Mutating a minibinder against an 8-oxo-dGTP diphosphatase

The target is an 8-oxo-dGTP diphosphatase from an unclassified member of the Acidobacteriota: MVIDVVAAVIRRDGKILITQRLDDVDLARLWEFPGGKVEAGESFEVALQREILEELGVEIRIHEEFFTTEHDYITKSVRLHFYVCTILRGEPAPLAVADLRWIRPDELWNFEFPPADADLIARLARDVR

The starting design is a 63-residue minibinder: SARIQGMSYSQVIRRLLELAQASPKEPEYMDAMIEIIRGGPTKKAAAEKLKVLLEEMEEEAAQ

A model of the two together, with the target as the first chain:
């Protein structure tokens, strides 16, 4: 009925970490913020840390929820939760993603993201400093 | 144990995280997890080491 997705806006040295999908269904290999679905009985914090360990091999510190958006479909609602994060331990490696990049927020428009991320991208690009 | 040996990679990581967060040894457990996950050489080899770690942590929690 409701599907919760958690994702990390990982900040370091004025840059944000973005990852590219492994899925070859989309040959453009869209970019995204790392994360995934919250499983039944799983807290958002455990879900986000688990996805980040699997995808990047690092421990993050999860700060505030930065942005939340919801899409209502006929049979379900999808709720996306974006958290500001920093790396607490390790150096990110592309363990389950095709690529990863540290980019400045003003470079976000140079990368193709899913349409659902458009409002988040606009928000992040405004916070350029 | 047979239960742990049957767990998926994702299931093992989730369980380790839950136990680590409940432990005063959380930093040490997180270091071990990260070292195993990053160290390869394969995801299968990493999963086997994570399962050994999980058995140890569950034994300590059952004390």
């Amino acid at each position: 009925m409701v599907i919760d997705v958690v994702a990390a806006v990982i900040r370091r040295d004025g840059k944000i970490l973005i990852t590219q999908r492994l899925d070859d269904v989309d040959l453009a290999r869209l970019w995204e913020f790392p994360g995934g679905k919250v499983e039944a009985g799983e807290s958002f914090e455990v879900a986000l840390q688990r996805e980040i360990l699997e995808e990047l091999g690092v421990e993050i510190r999860i700060h505030e929820e930065f942005f939340t958006t919801e899409h209502d479909y006929i049979t379900k609602s999808v709720r996306l939760h974006f958290y500001v994060c920093t790396i607490l331990r390790g150096e990110p490696a592309p363990l389950a993603v095709a690529d990863l990049r540290w980019i400045r927020p003003d470079e976000l428009w140079n990368f193709e993201f899913p349409p659902a991320d458009a409002d988040l991208i606009a928000r992040l690009a405004r916070d350029v400093r | 144990s047979a239960r742990i040996q049957g767990m998926s990679y994702s299931q093992v990581i989730r369980r380790l995280l839950e136990l680590a967060q409940a432990s005063p040894k959380e930093p040490e457990y997180m270091d071990a997890m990260i070292e195993i996950i990053r160290g390869g050489p394969t995801k299968k080899a990493a999963a086997e080491k994570l399962k050994v770690l999980l058995e140890e942590m569950e034994e300590e929690a059952a004390q």

The site centers on a target helix carrying V46, Q49, R50, L53 and E54, flanked by loops (E39 to E42, G57, V58, E91) and the strand residues E59 and R89. The binder meets it with its second and third helices. Every structure and binding effect here is computed, and none is measured. Each mutant is compared with the reference, meaning the best design so far.

What is the predicted consequence of Y9R + E18N? Much weaker binding. In the second helix, position 9 trades ring contact with target E54 for a salt bridge, while N18 only grazes target V46. Binder L17 also loses V46, and R14 loses its hydrogen bond to target G41. The new charge pair apparently cannot make up for these losses, though either mutation could be responsible.

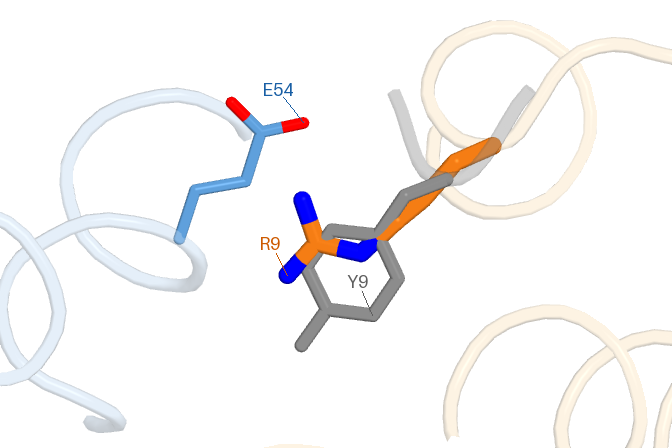
Y9R beside target E54, with the old side chain in gray, the new one in orange and target residues in blue. Only one of the repeated predictions is pictured each time, with dashes for its possible hydrogen bonds; a bond that most other predictions lack is treated as absent in the text.

Is I13N + L17S predicted to bind more strongly? No, it appears far weaker. In the reference, both second-helix residues lie against target R50 and L53, with L17 also reaching V46 and Q49. The mutant cannot be placed reliably, so its contacts are unknown, but small polar groups probably make poor cover for this greasy surface.

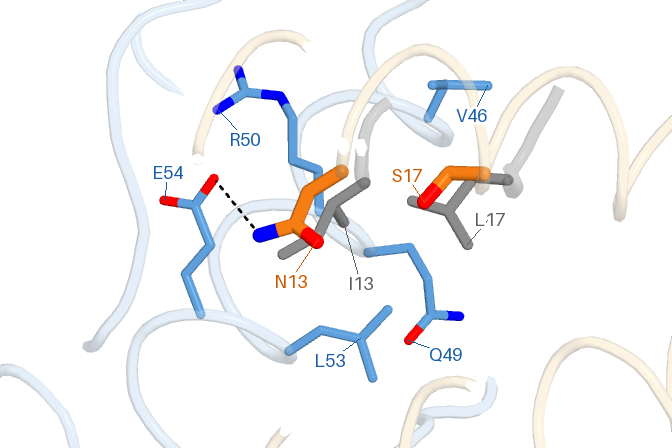
L17S and I13N near target V46, Q49, R50, L53 and E54.

What's the computed verdict on I37A? Unfavorable: weaker binding. The third-helix isoleucine rests on target L53, whereas alanine just brushes L53 and L95. Binder L17 loses L53 too, suggesting that a shorter side chain loosens the whole hydrophobic cluster.

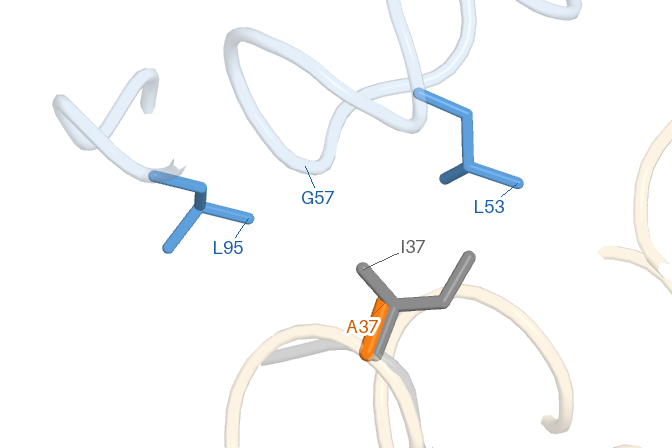
I37A with target L53, G57 and L95.

Should E18D count as a downgrade? Yes, a predicted downgrade. Glutamate leans against target V46, and aspartate hardly reaches it. The charge is unchanged, so the missing methylene is the likely cause.

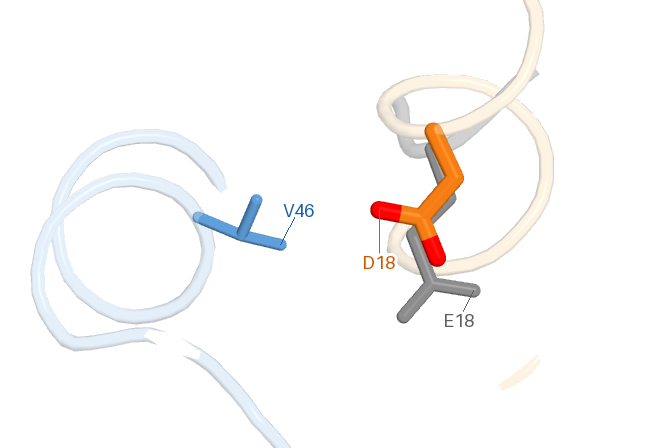
E18D beside target V46.

Quick check on P27E + G40A: gain, loss or wash? A predicted gain. In the third helix, E27 settles against target R89, which proline only skimmed. Binder position 40, in a loop, has no lasting target contact either way. Better contact or a steadier backbone could explain the result, but the mutations are not tested separately. Both join the reference.

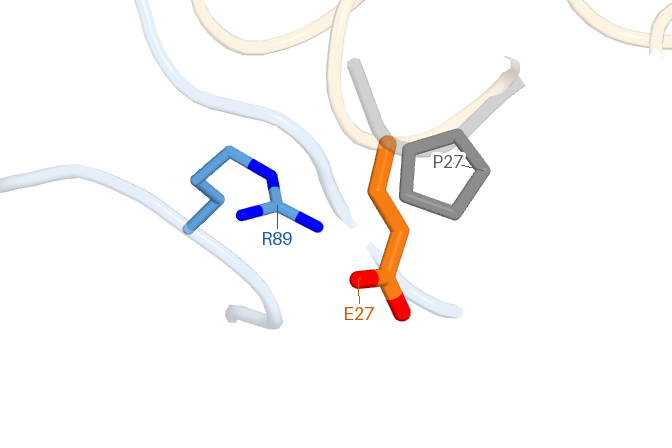
P27E beside target R89.

How does L17K + R38P change modelled binding? It reduces it sharply. K17 keeps target Q49 and forms a salt bridge with E59, but gives up R50 and L53. In the third helix, P38 touches target L95 in place of arginine's contact with G57 and hydrogen bond to the E91 backbone. Binder S10 and M30 gain contacts, yet a charge in the hydrophobic cluster and a proline in a helix are both plausible liabilities.

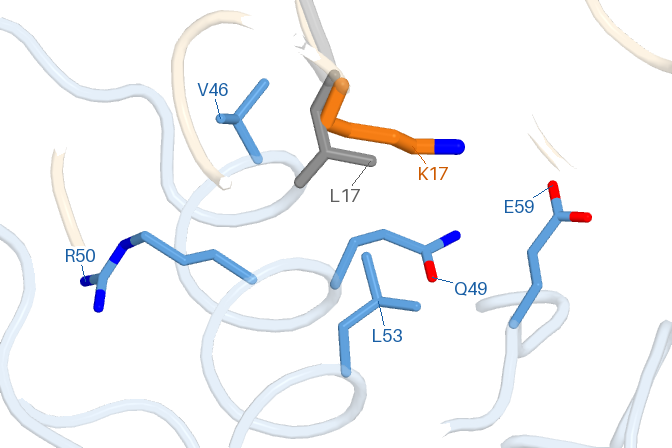
L17K among target V46, Q49, R50, L53 and E59.

Is S10I + D31E expected to bind more tightly? No, much more weakly. In the second helix, I10 lies against target R50 but cannot make serine's hydrogen bond to E54, and binder I13 slips off target L53 and E54. In the third helix, E31 preserves the salt bridge to target R89, and E27 gains one. That makes S10I the likelier culprit, though it is not isolated.

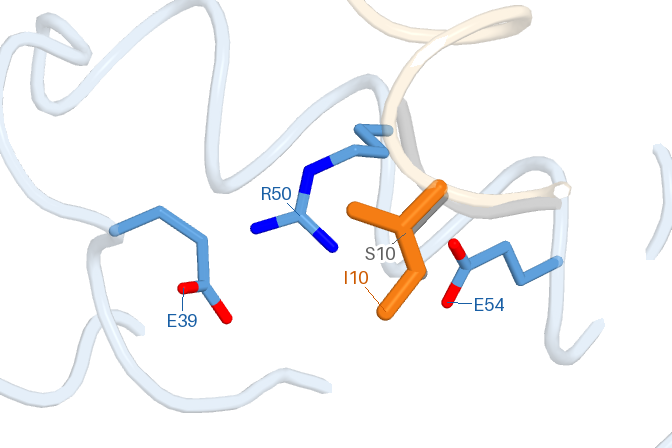
S10I with target E39, R50 and E54.

What's the verdict on I34L + R38D? Unfavorable, with weaker predicted binding. L34, in the third helix, keeps isoleucine's contacts with target E59 and R89 and adds V58. D38, however, loses target G57 and the E91 backbone. A short acid is poorly suited to bonding with backbone carbonyls, which may explain the drop, but leucine could contribute too.

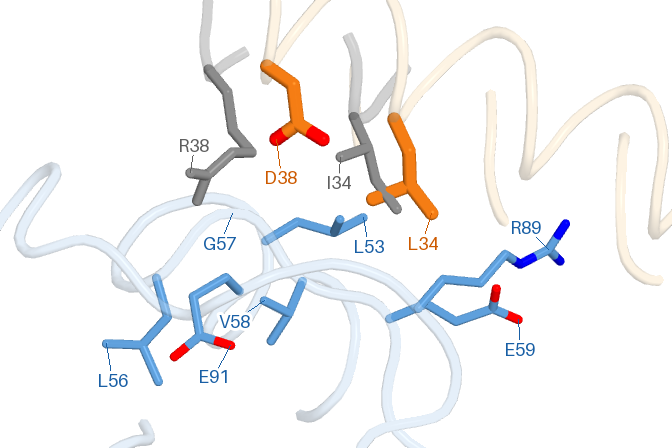
I34L and R38D near target G57, V58, E59, R89 and E91.

Is I37F a step down from the reference? Yes, a large one in the prediction. The ring keeps target L53 and adds G57 and L95, but other contacts give way: binder E18 leaves target V46, I34 leaves R89, and R38 no longer rests on G57. With alanine also unfavorable, this spot seems sized for something like isoleucine.

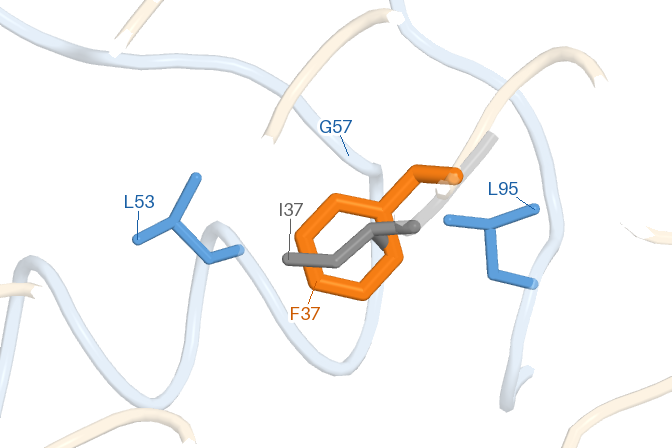
I37F with target L53, G57 and L95.

Gain, loss or wash for E18D, now on the reference carrying P27E + G40A? A predicted loss again. Aspartate once more falls almost out of reach of target V46, reinforcing the case that length matters here.

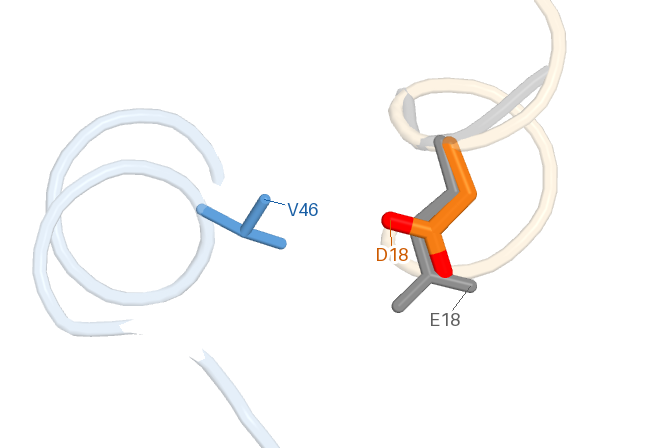
E18D next to target V46.

What does R14K do to predicted binding? It reduces it. From the second helix, arginine hydrogen-bonds to the backbone of target A40 and G41 and lies against E42. Lysine retains A40 and E42 but misses G41, and binder E18 loses target V46. Arginine's broad guanidinium group probably spans this loop in a way that a single amine cannot.

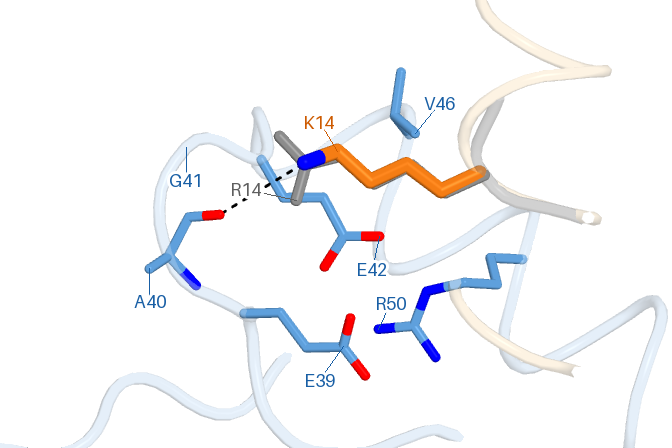
R14K with target E39, A40, G41 and E42.

Is E27K predicted to strengthen binding? No, it appears comparable, and the reference keeps E27. Lysine still lies against target R89, despite placing one positive charge near another. Charge at position 27 therefore seems to matter little, which cautions against crediting the earlier gain to electrostatic attraction.

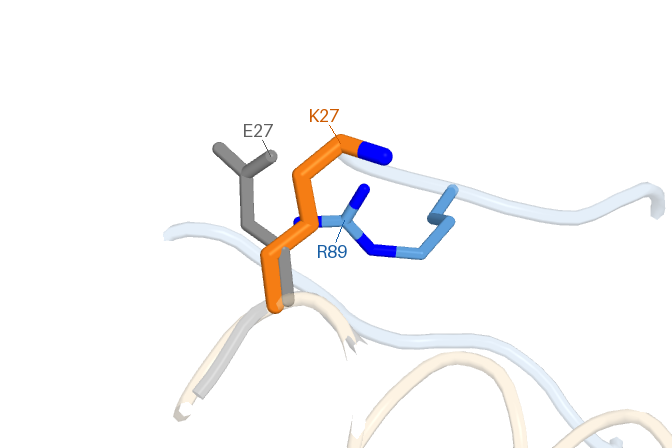
E27K beside target R89.

Where does the prediction land on M30K? Unfavorable: weaker binding. This third-helix position keeps its contact with target E59 and adds a salt bridge to it, so the contacts do not explain the loss. Perhaps stripping water from the lysine costs more than the pairing returns.

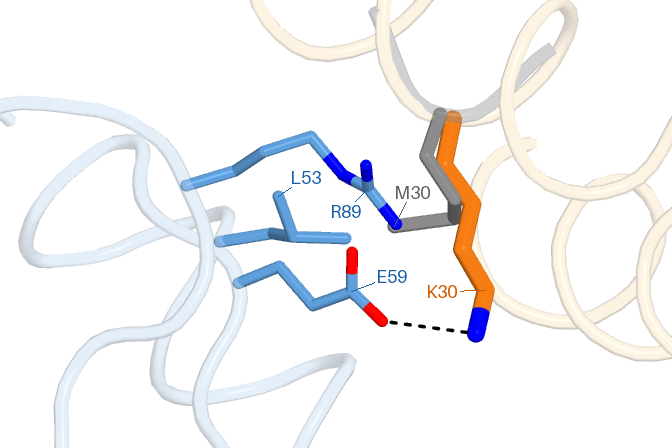
M30K with target L53, E59 and R89.

Should R38Q be considered a downgrade? No, a predicted upgrade. Glutamine keeps the contact with target G57 and the hydrogen bond to the E91 backbone, and adds a bond to the G57 backbone, although binder I13 loses touch with target E54. An amide can both donate and accept hydrogen bonds, which probably suits this exposed backbone. Q38 enters the reference.

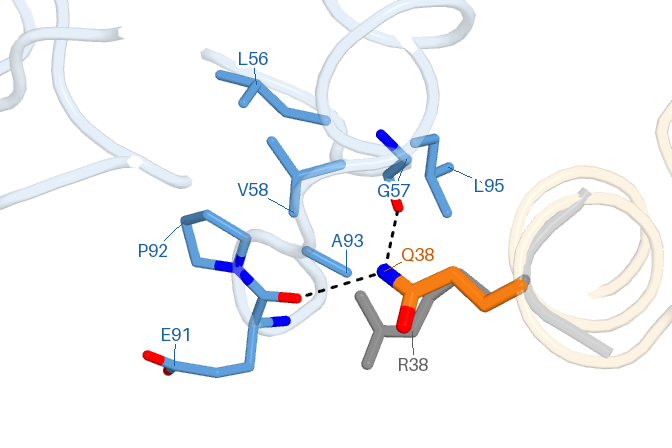
R38Q with target G57, V58 and E91.

Is R14K + I34F a gain, a loss or a wash? A large predicted loss. K14 lacks arginine's salt bridge to target E39 and its bond to G41. F34 keeps target V58 and R89 but exchanges E59 for G90, while binder I13 loses target L53 and E27 loses R89. R14K alone cost less on the previous reference, hinting that the ring adds a penalty of its own.

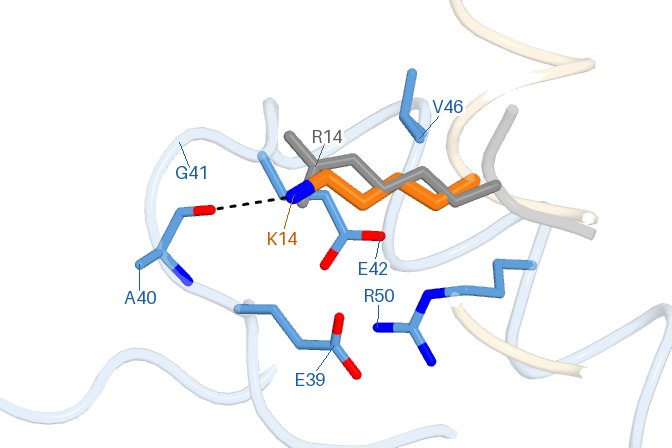
R14K near target E39, A40, G41 and E42.

What is the expected effect of E27D + D31F? Essentially unaltered binding, so the reference stands. The two positions swap roles at target R89: D27 takes up a salt bridge, while F31 gives one up and lies against the arginine instead. The pair may simply compensate for each other.

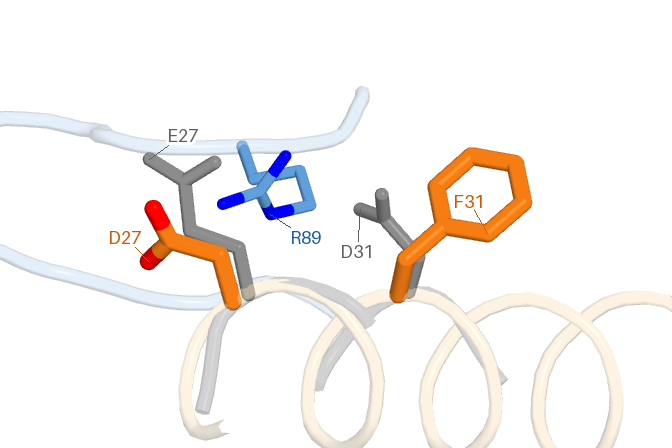
E27D and D31F around target R89.

Does I34Y bind more strongly in the model? No, far more weakly. Tyrosine keeps target R89 and reaches G90 but abandons V58 and E59. Binder E27 and Q38 no longer rest on target R89 and G57, respectively, and D31 ends up near the like-charged target E59. A new hydrogen bond from binder S10 to target R50 does not rescue it. As with phenylalanine, the ring seems too bulky to sit where isoleucine does.

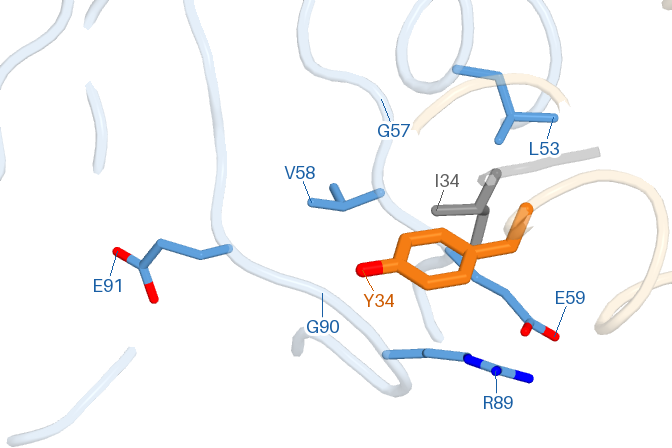
I34Y with target V58, E59, R89 and G90.

What's the call on S10N + E27Y? Strongly unfavorable for predicted binding. N10 hydrogen-bonds to target E39 instead of serine's partner, E54, while Y27 stays against target R89. Since position 27 has tolerated other changes, suspicion falls on losing the serine, although tyrosine is not cleared.

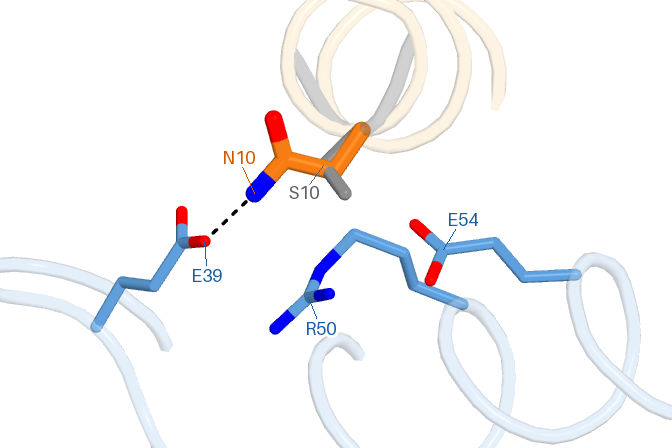
S10N with target E39, R50 and E54.

The best design overall carries P27E + R38Q + G40A. It is predicted to bind far better than the start, with a confidently modelled interface: SARIQGMSYSQVIRRLLELAQASPKEEEYMDAMIEIIQGAPTKKAAAEKLKVLLEEMEEEAAQ

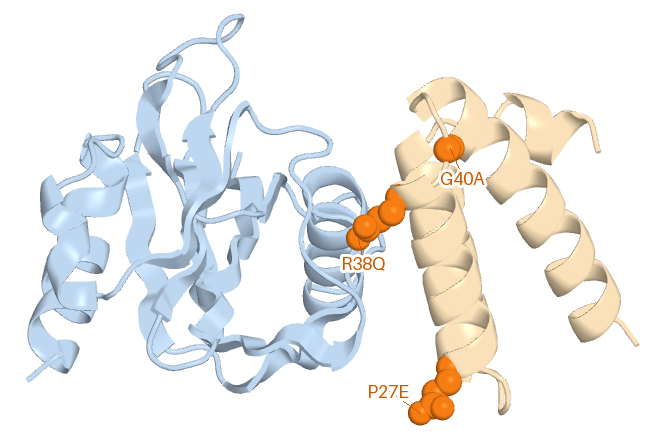
The final complex, with the target in pale blue, the binder in pale orange and side chains that differ from the start as orange spheres.

For this target, the predictions favor a snug hydrophobic center: binder I13, L17 and I37 around target L53, with I34 against target V58, E59 and R89. Medium-sized aliphatic side chains suit it best. Avoid aromatic rings at 34 and 37, alanine at 37 and, on the evidence of paired mutations, polar residues at 13 and 17.

Around that center, they favor polar groups with the right reach: arginine at 14 for the target's E39 to E42 loop, glutamine at 38 for the backbone of target G57 and E91, glutamate at 18 for target V46, and probably serine at 10 for target E54. Binder positions 27 and 31, facing target R89, look more forgiving. Finally, be wary of adding a positive charge just to make a salt bridge: the mutants that do so at binder positions 9, 17 and 30 are all predicted to bind more weakly.